Nanobody swaps against a fungal ABM domain-containing protein

The target was an ABM domain-containing protein from Dothideomycetes.

Target sequence: MTSQIPIMFTLPPSNRHELILLDVEKPSLKALNKQLTATIASSPNCEEFMAKHKAADTPKEQILELKVHWSSAGRDRKVWPEYTIVTEANFPAILEVLSKGDAKDVLEVKVGKEE

Starting nanobody, numbered sequentially along the chain: QVQLVESGGGLVQPGGSLRLSCAASGFTFSDNLMSWVRQAPGEGFEWVSSIDAGGYINDGDSAKGRFTTSRDDAKNTLYLQMSNLQPEDTGVYYCATREVVSELSFSFSWGQGTQVTVSS

All the structures and outcomes here came from prediction, and no binding was measured.

The first trial swapped the binder's Arg98 to Tyr. This CDR3 arginine formed a salt bridge with the target's Glu47, hydrogen bonded to the backbone of Ile40 and Ser43, and lay against Ala41 and Met50. Predicted affinity decreased sharply, and the starting design remained the template, the best design so far and the base for each new swap. The variant could not be placed reliably on the target. Tyrosine has no positive charge and fewer hydrogen bond donors, so it probably could not stand in for arginine.

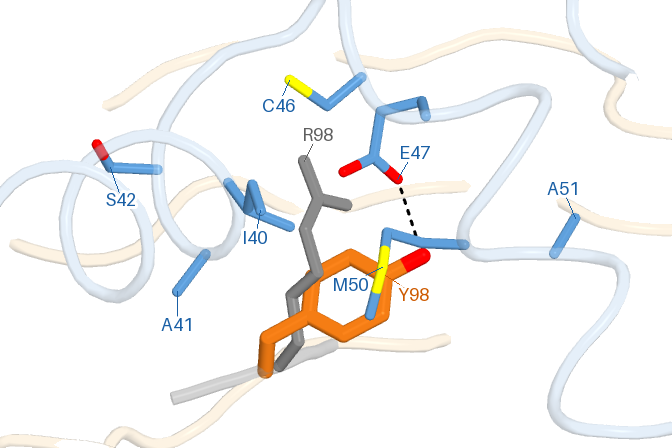
Arg98 to Tyr near the target's Ile40, Ala41, Glu47 and Met50, with the old side chain gray, the new one orange and target residues blue. Each close-up shows one of several predicted models, with close polar atoms joined by dashes; the text counts only contacts that most of the models share.

Next came Asn58 to Lys in the binder's CDR2, where the asparagine rested against the target's Pro44. Predicted affinity decreased, and the swap was dropped. The lysine kept that contact and added a hydrogen bond to the target's Asn45, but it also came close to Arg16. Repulsion between those positive charges may have outweighed the new bond.

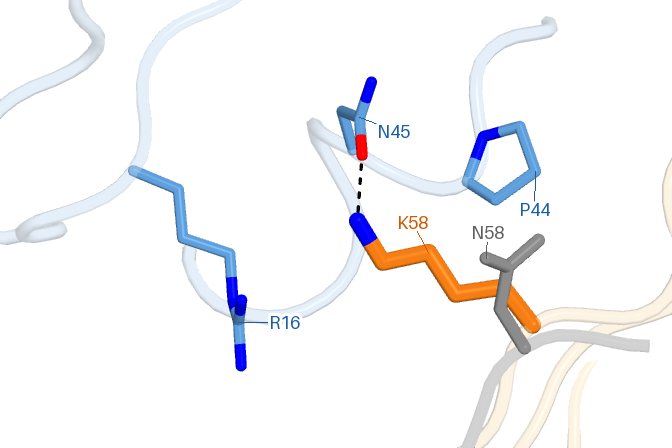
Asn58 to Lys, with the target's Arg16, Pro44 and Asn45.

At the base of CDR3, the binder's Ala96 touched the target's Met50, and the trial here was Ala96 to Ser. The result was a decrease in predicted affinity, so alanine stayed. The modelled complex was too uncertain to read contacts from. One possibility is that a hydroxyl was less suitable than a plain methyl beside the nonpolar methionine.

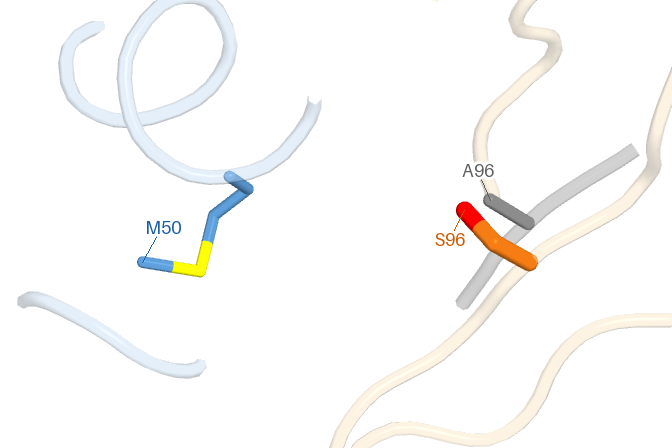
Ala96 to Ser beside the target's Met50.

Further along CDR3 came Val100 to Ile. The valine only grazed Thr37, Ala38 and Ala41 on a target helix. Predicted affinity increased, and this variant became the template. Isoleucine settled against Ala38 and Ala41, while the binder's Glu103 gained a salt bridge to the target's Lys30. Alanines leave shallow, nonpolar room on a helix surface, and the extra carbon probably helped fill it.

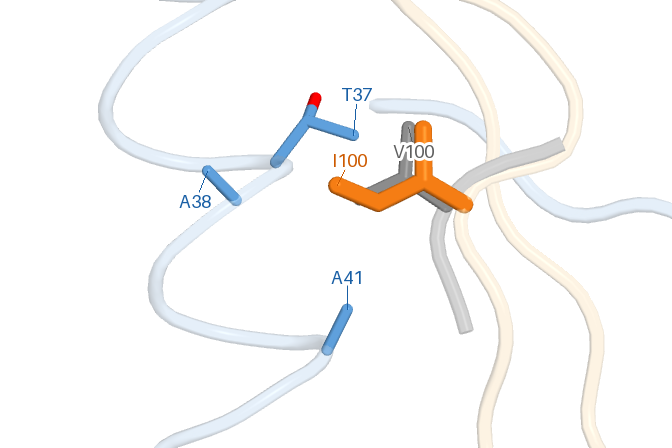
Val100 to Ile, with the target's Thr37, Ala38 and Ala41.

On that template, the next swap was Arg98 to Trp, replacing the binder residue that paired with the target's Glu47 and bonded to the backbone of Ile40 and Ser43. A large decrease in predicted affinity ruled it out. No dependable binding arrangement emerged. Like tyrosine, tryptophan offered a broad, rigid ring where the site appeared to need a flexible chain with a positive tip.

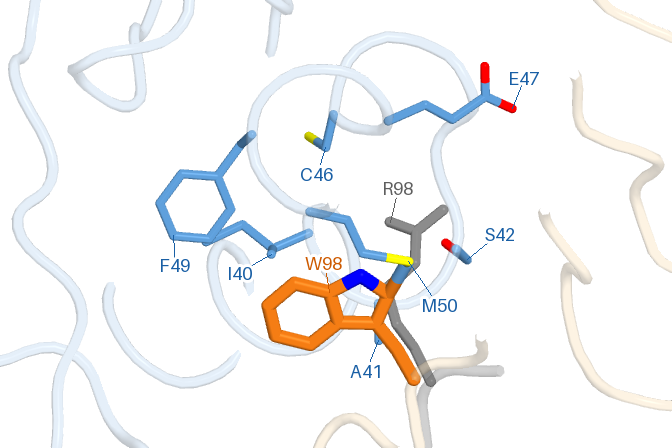
Arg98 to Trp among the target's Ile40, Ala41, Glu47 and Met50.

The target's Glu47 also accepted a hydrogen bond from the binder's Ser35, in CDR1, and the following trial changed Ser35 to Lys. Predicted affinity decreased steeply, leaving the template as it was. The prediction could not settle on a complex. A lysine might complement a glutamate in principle, but it was probably too long for a spot that serine already spanned, and it may have competed with the binder's Arg98.

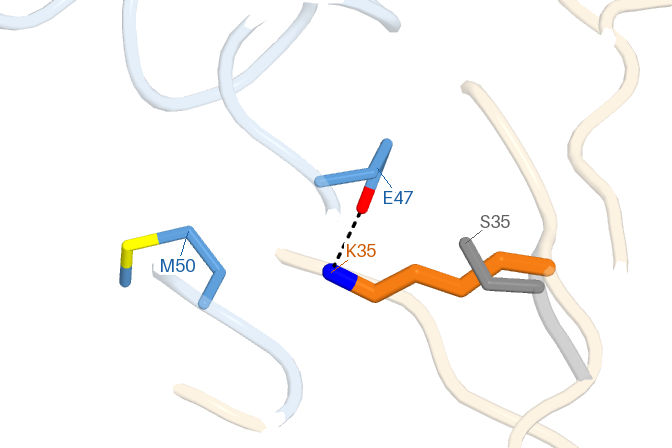
Ser35 to Lys, with the target's Glu47 and Met50.

Arg98 to Tyr then came up again, this time with Ile100 in the binder. The arginine still held the target's Glu47 and the backbone of Ile40 and Ser43. Once more predicted affinity decreased by a wide margin, and arginine was retained. The placement was again unreliable, suggesting that better packing at position 100 could not compensate for the missing polar interactions.

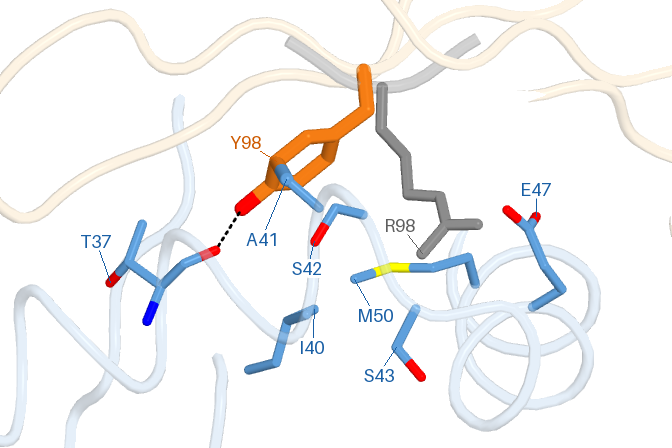
Arg98 to Tyr, shown with the target's Thr37, Ile40, Ser43, Glu47 and Met50.

The next trial made the binder swap Ala96 to Met, where the alanine's methyl met the target's Met50. It brought a large decrease in predicted affinity and was set aside. There were no trustworthy contacts to inspect. Methionine is nonpolar, so its length was the likelier problem: the two surfaces may have left room for little more than a methyl.

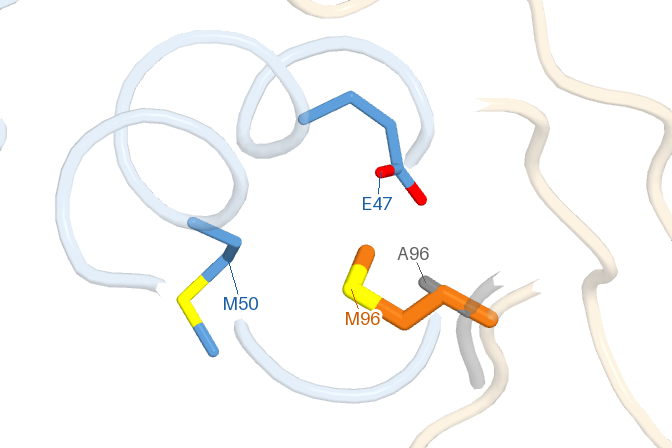
Ala96 to Met near the target's Glu47 and Met50.

Toward the far end of CDR3, the binder's Phe108 lay against the target's Phe49, Met50 and His53. With Phe108 to Glu, predicted affinity decreased, and the template was unchanged. Of those partners, glutamate kept only Met50. Elsewhere the binder gained some contacts but lost hydrogen bonds from Ser50 to the target's Glu47 and from Arg98 to the Ser43 backbone. A long, charged side chain may have sat poorly on this largely nonpolar patch and shifted its neighbours.

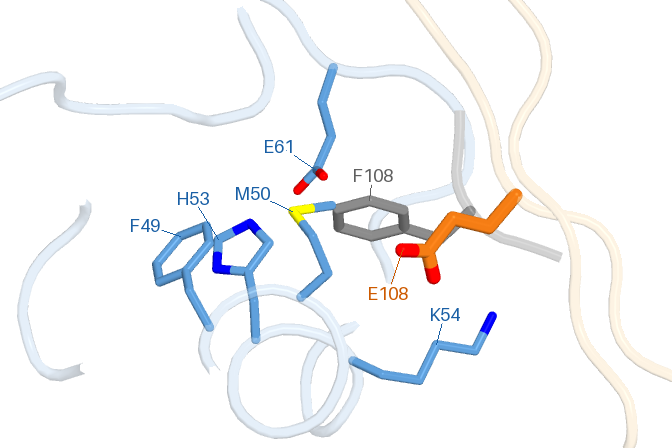
Phe108 to Glu, with the target's Phe49, Met50, His53 and Glu61.

Then came Phe106 to Pro, also in the binder's CDR3. The ring touched the target's Thr37, Ile40, Glu61 and Val111, and the residue's backbone hydrogen bonded to that of Glu61. Predicted affinity decreased greatly, so the swap was discarded. This variant had no well-defined position on the target. Proline lacks a backbone NH and restricts the chain's shape, either of which could have disrupted the pairing with Glu61.

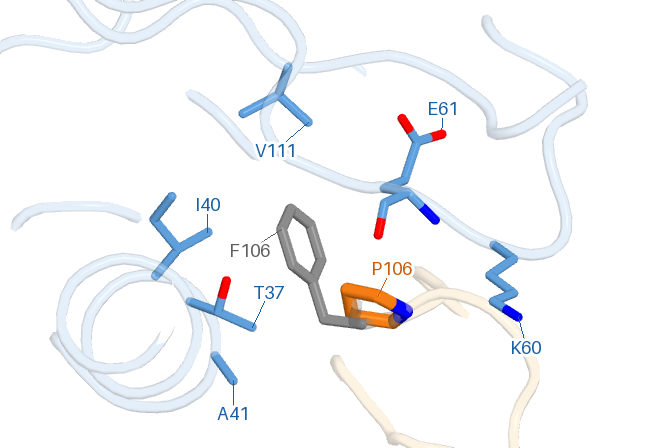
Phe106 to Pro laid onto the earlier design's pose, with the target's Thr37, Ile40, Glu61 and Val111.

In the same loop, the binder's Leu104 leaned on the target's Lys30, Asn33 and Lys34, and the trial was Leu104 to Phe. Predicted affinity was essentially unchanged, and the template kept its leucine. Phenylalanine touched the same residues, although the salt bridge from the binder's Glu103 to Lys30 disappeared. This polar surface seemed to accept either hydrophobic side chain without rewarding the larger one.

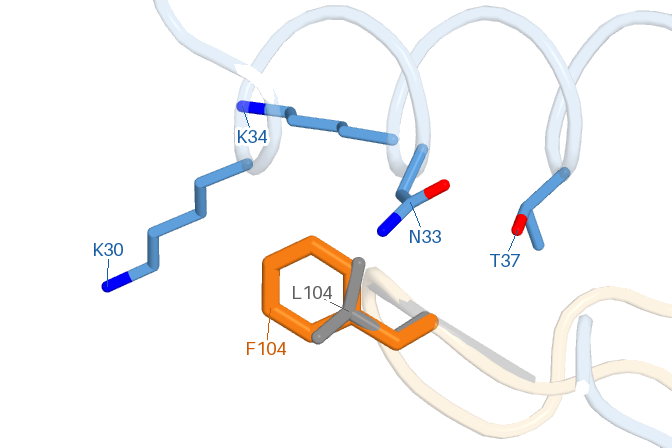
Leu104 to Phe against the target's Lys30, Asn33 and Lys34.

The following swap, Phe108 to Arg, again replaced the binder's ring beside the target's Phe49, Met50 and His53. Predicted affinity decreased, and the variant went no further. The new residue touched Met50 and made a backbone hydrogen bond to the target's Thr58. The binder's Ser50 lost its bond to Glu47, Ala96 lost touch with Met50, and Glu103 lost its bridge to Lys30. Since both charges had now fared poorly here, the sign of the charge was probably not the issue.

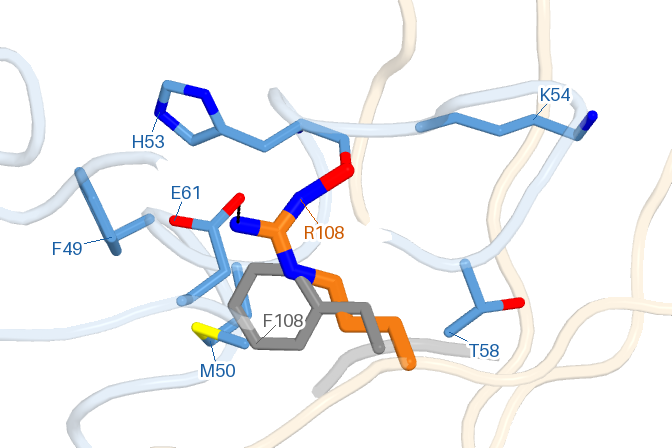
Phe108 to Arg, with the target's Phe49, Met50, His53 and Thr58.

Back in the binder's CDR1, the trial was Ser35 to Glu, at the hydroxyl that bonded to the target's Glu47. The decrease in predicted affinity was large, and serine stayed. No credible complex was found. Two carboxylates would be expected to repel, but the earlier result with lysine suggested that size mattered as well.

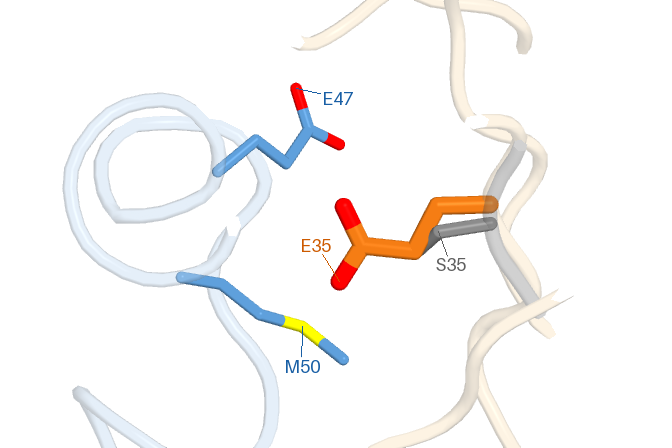
Ser35 to Glu near the target's Glu47 and Met50.

Ala96 to Tyr followed, at the binder's small contact with the target's Met50. Predicted affinity decreased heavily, and the template stood. The binding geometry was left unresolved, though crowding was a likely cause. Taken with serine and methionine, this pointed to a position suited to something both small and nonpolar.

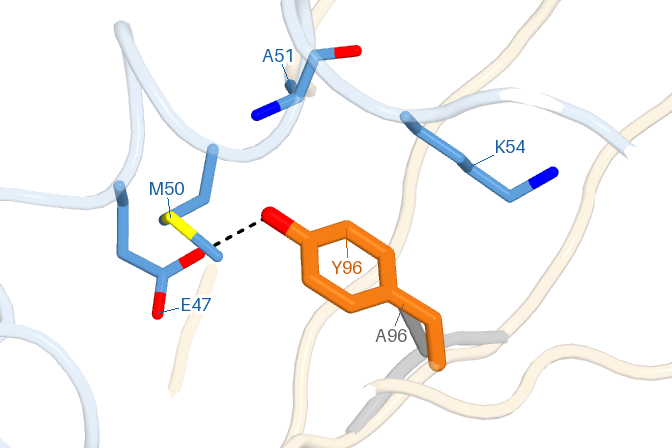
Ala96 to Tyr, with the target's Glu47, Met50, Ala51 and Lys54.

Another trial changed the binder's Phe106 to Ile, replacing the ring that reached the target's Thr37, Ile40, Glu61 and Val111. This time predicted affinity increased, and the swap joined Ile100 in the template. Isoleucine gave up Val111 but kept Thr37, Ile40 and the backbone bond to Glu61. The binder's Arg98 gained a bond to the target's Ala41 backbone, and Phe108 now touched Glu61. Unlike proline, isoleucine retains its NH and favours an extended backbone, which may have suited this pairing.

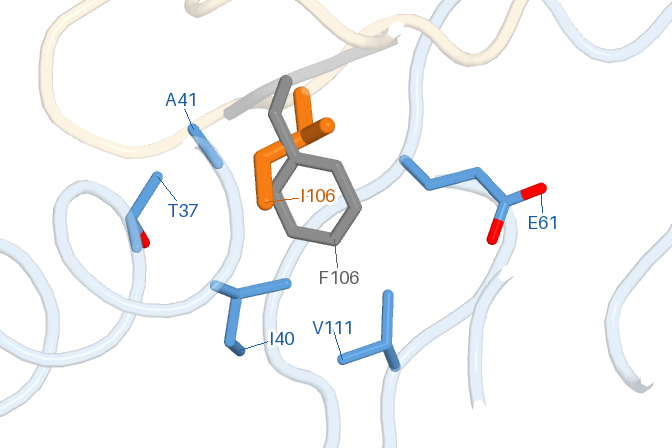
Phe106 to Ile, with the target's Thr37, Ile40, Glu61 and Val111.

From there came Phe108 to Ser, with the binder's phenylalanine touching the target's Phe49, Met50, His53 and Glu61. An increase in predicted affinity carried serine into the template. It made no consistent contact with the target itself. The binder's Leu33 gained contacts with the target's Ser42, Ser43 and Pro44, while Ser50 lost its bond to Glu47, Ala96 its contact with Met50, and Arg98 its bond to the Ile40 backbone. These changes did not clearly explain the gain. Perhaps a small, neutral residue let the nanobody settle in a way that longer ones did not.

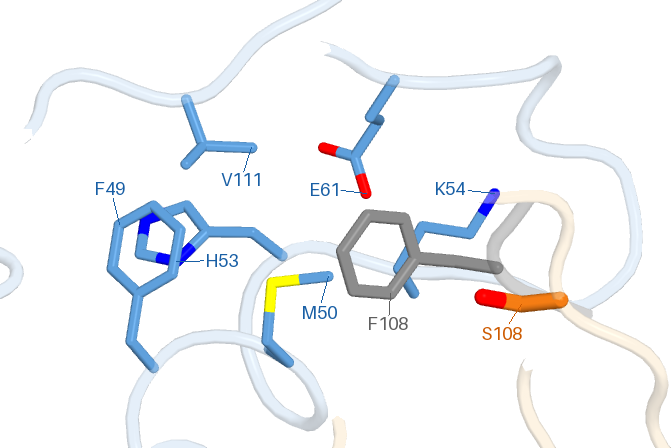
Phe108 to Ser near the target's Phe49, Met50, His53 and Glu61.

The next swap was Ser108 to Arg, at a binder position now lacking any regular target partner. Predicted affinity decreased sharply, and serine was kept. Yet the arginine touched the target's Met50 and His53, hydrogen bonded to their backbones and formed a salt bridge with Glu61. Across the interface, the binder's Tyr56 lost its hold on the target's Pro44 and Asn45, and Leu33 lost Glu47. The long side chain may have won its local contacts by tilting the binder away from more useful ones.

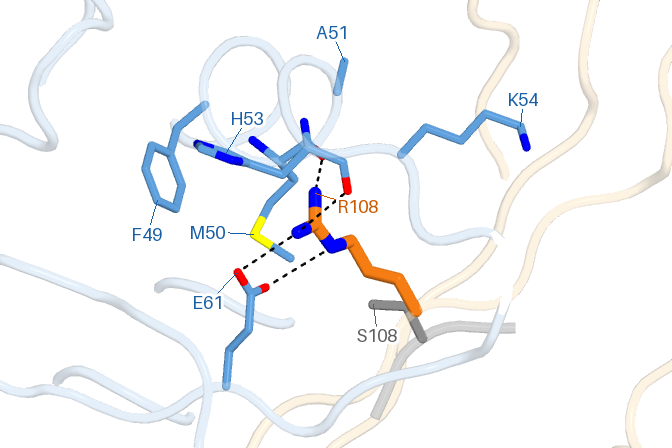
Ser108 to Arg, with the target's Met50, His53 and Glu61.

The best design overall combined Val100 to Ile, Phe106 to Ile and Phe108 to Ser. Its predicted affinity was far higher than the starting nanobody's, and its interface was modelled with confidence.

Final sequence: QVQLVESGGGLVQPGGSLRLSCAASGFTFSDNLMSWVRQAPGEGFEWVSSIDAGGYINDGDSAKGRFTTSRDDAKNTLYLQMSNLQPEDTGVYYCATREIVSELSISSSWGQGTQVTVSS

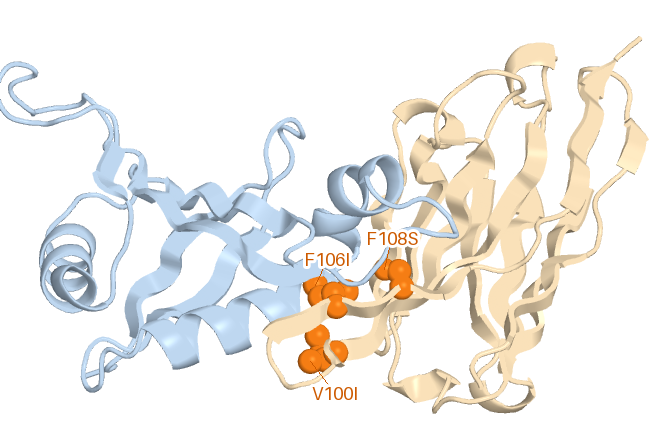
The whole final complex, with the target pale blue, the binder pale orange and side chains that differ from the start as orange spheres.

So what did this target want from a binder? The predictions favoured surrounding its Glu47 with a positive arginine at binder position 98 and a small hydrogen bonding serine at 35, with alanine nearby at 96. They favoured branched hydrophobic side chains at 100 and 106 against the helix face bearing the target's Thr37, Ile40 and Ala41, with the backbone of 106 free to pair with Glu61. At 108 they preferred small, neutral serine, while 104 accepted leucine or phenylalanine.

In the final model, the binder's Leu33, Tyr56 and Asn58 also covered the target's Pro44, Trp47 lay over Glu47, Glu48 and Ala51, and the acidic Asp61 and Glu103 paired with the target's Arg16 and Lys34. Of these binder positions, only 58 was tested.

The predictions disfavoured aromatic rings at binder position 98, long charged side chains at 35 or 108, added bulk or polarity at 96, proline at 106, and a lysine at 58 near the target's Arg16. Extra contacts at one residue were no guarantee of higher predicted affinity, because the rest of the interface could shift in response.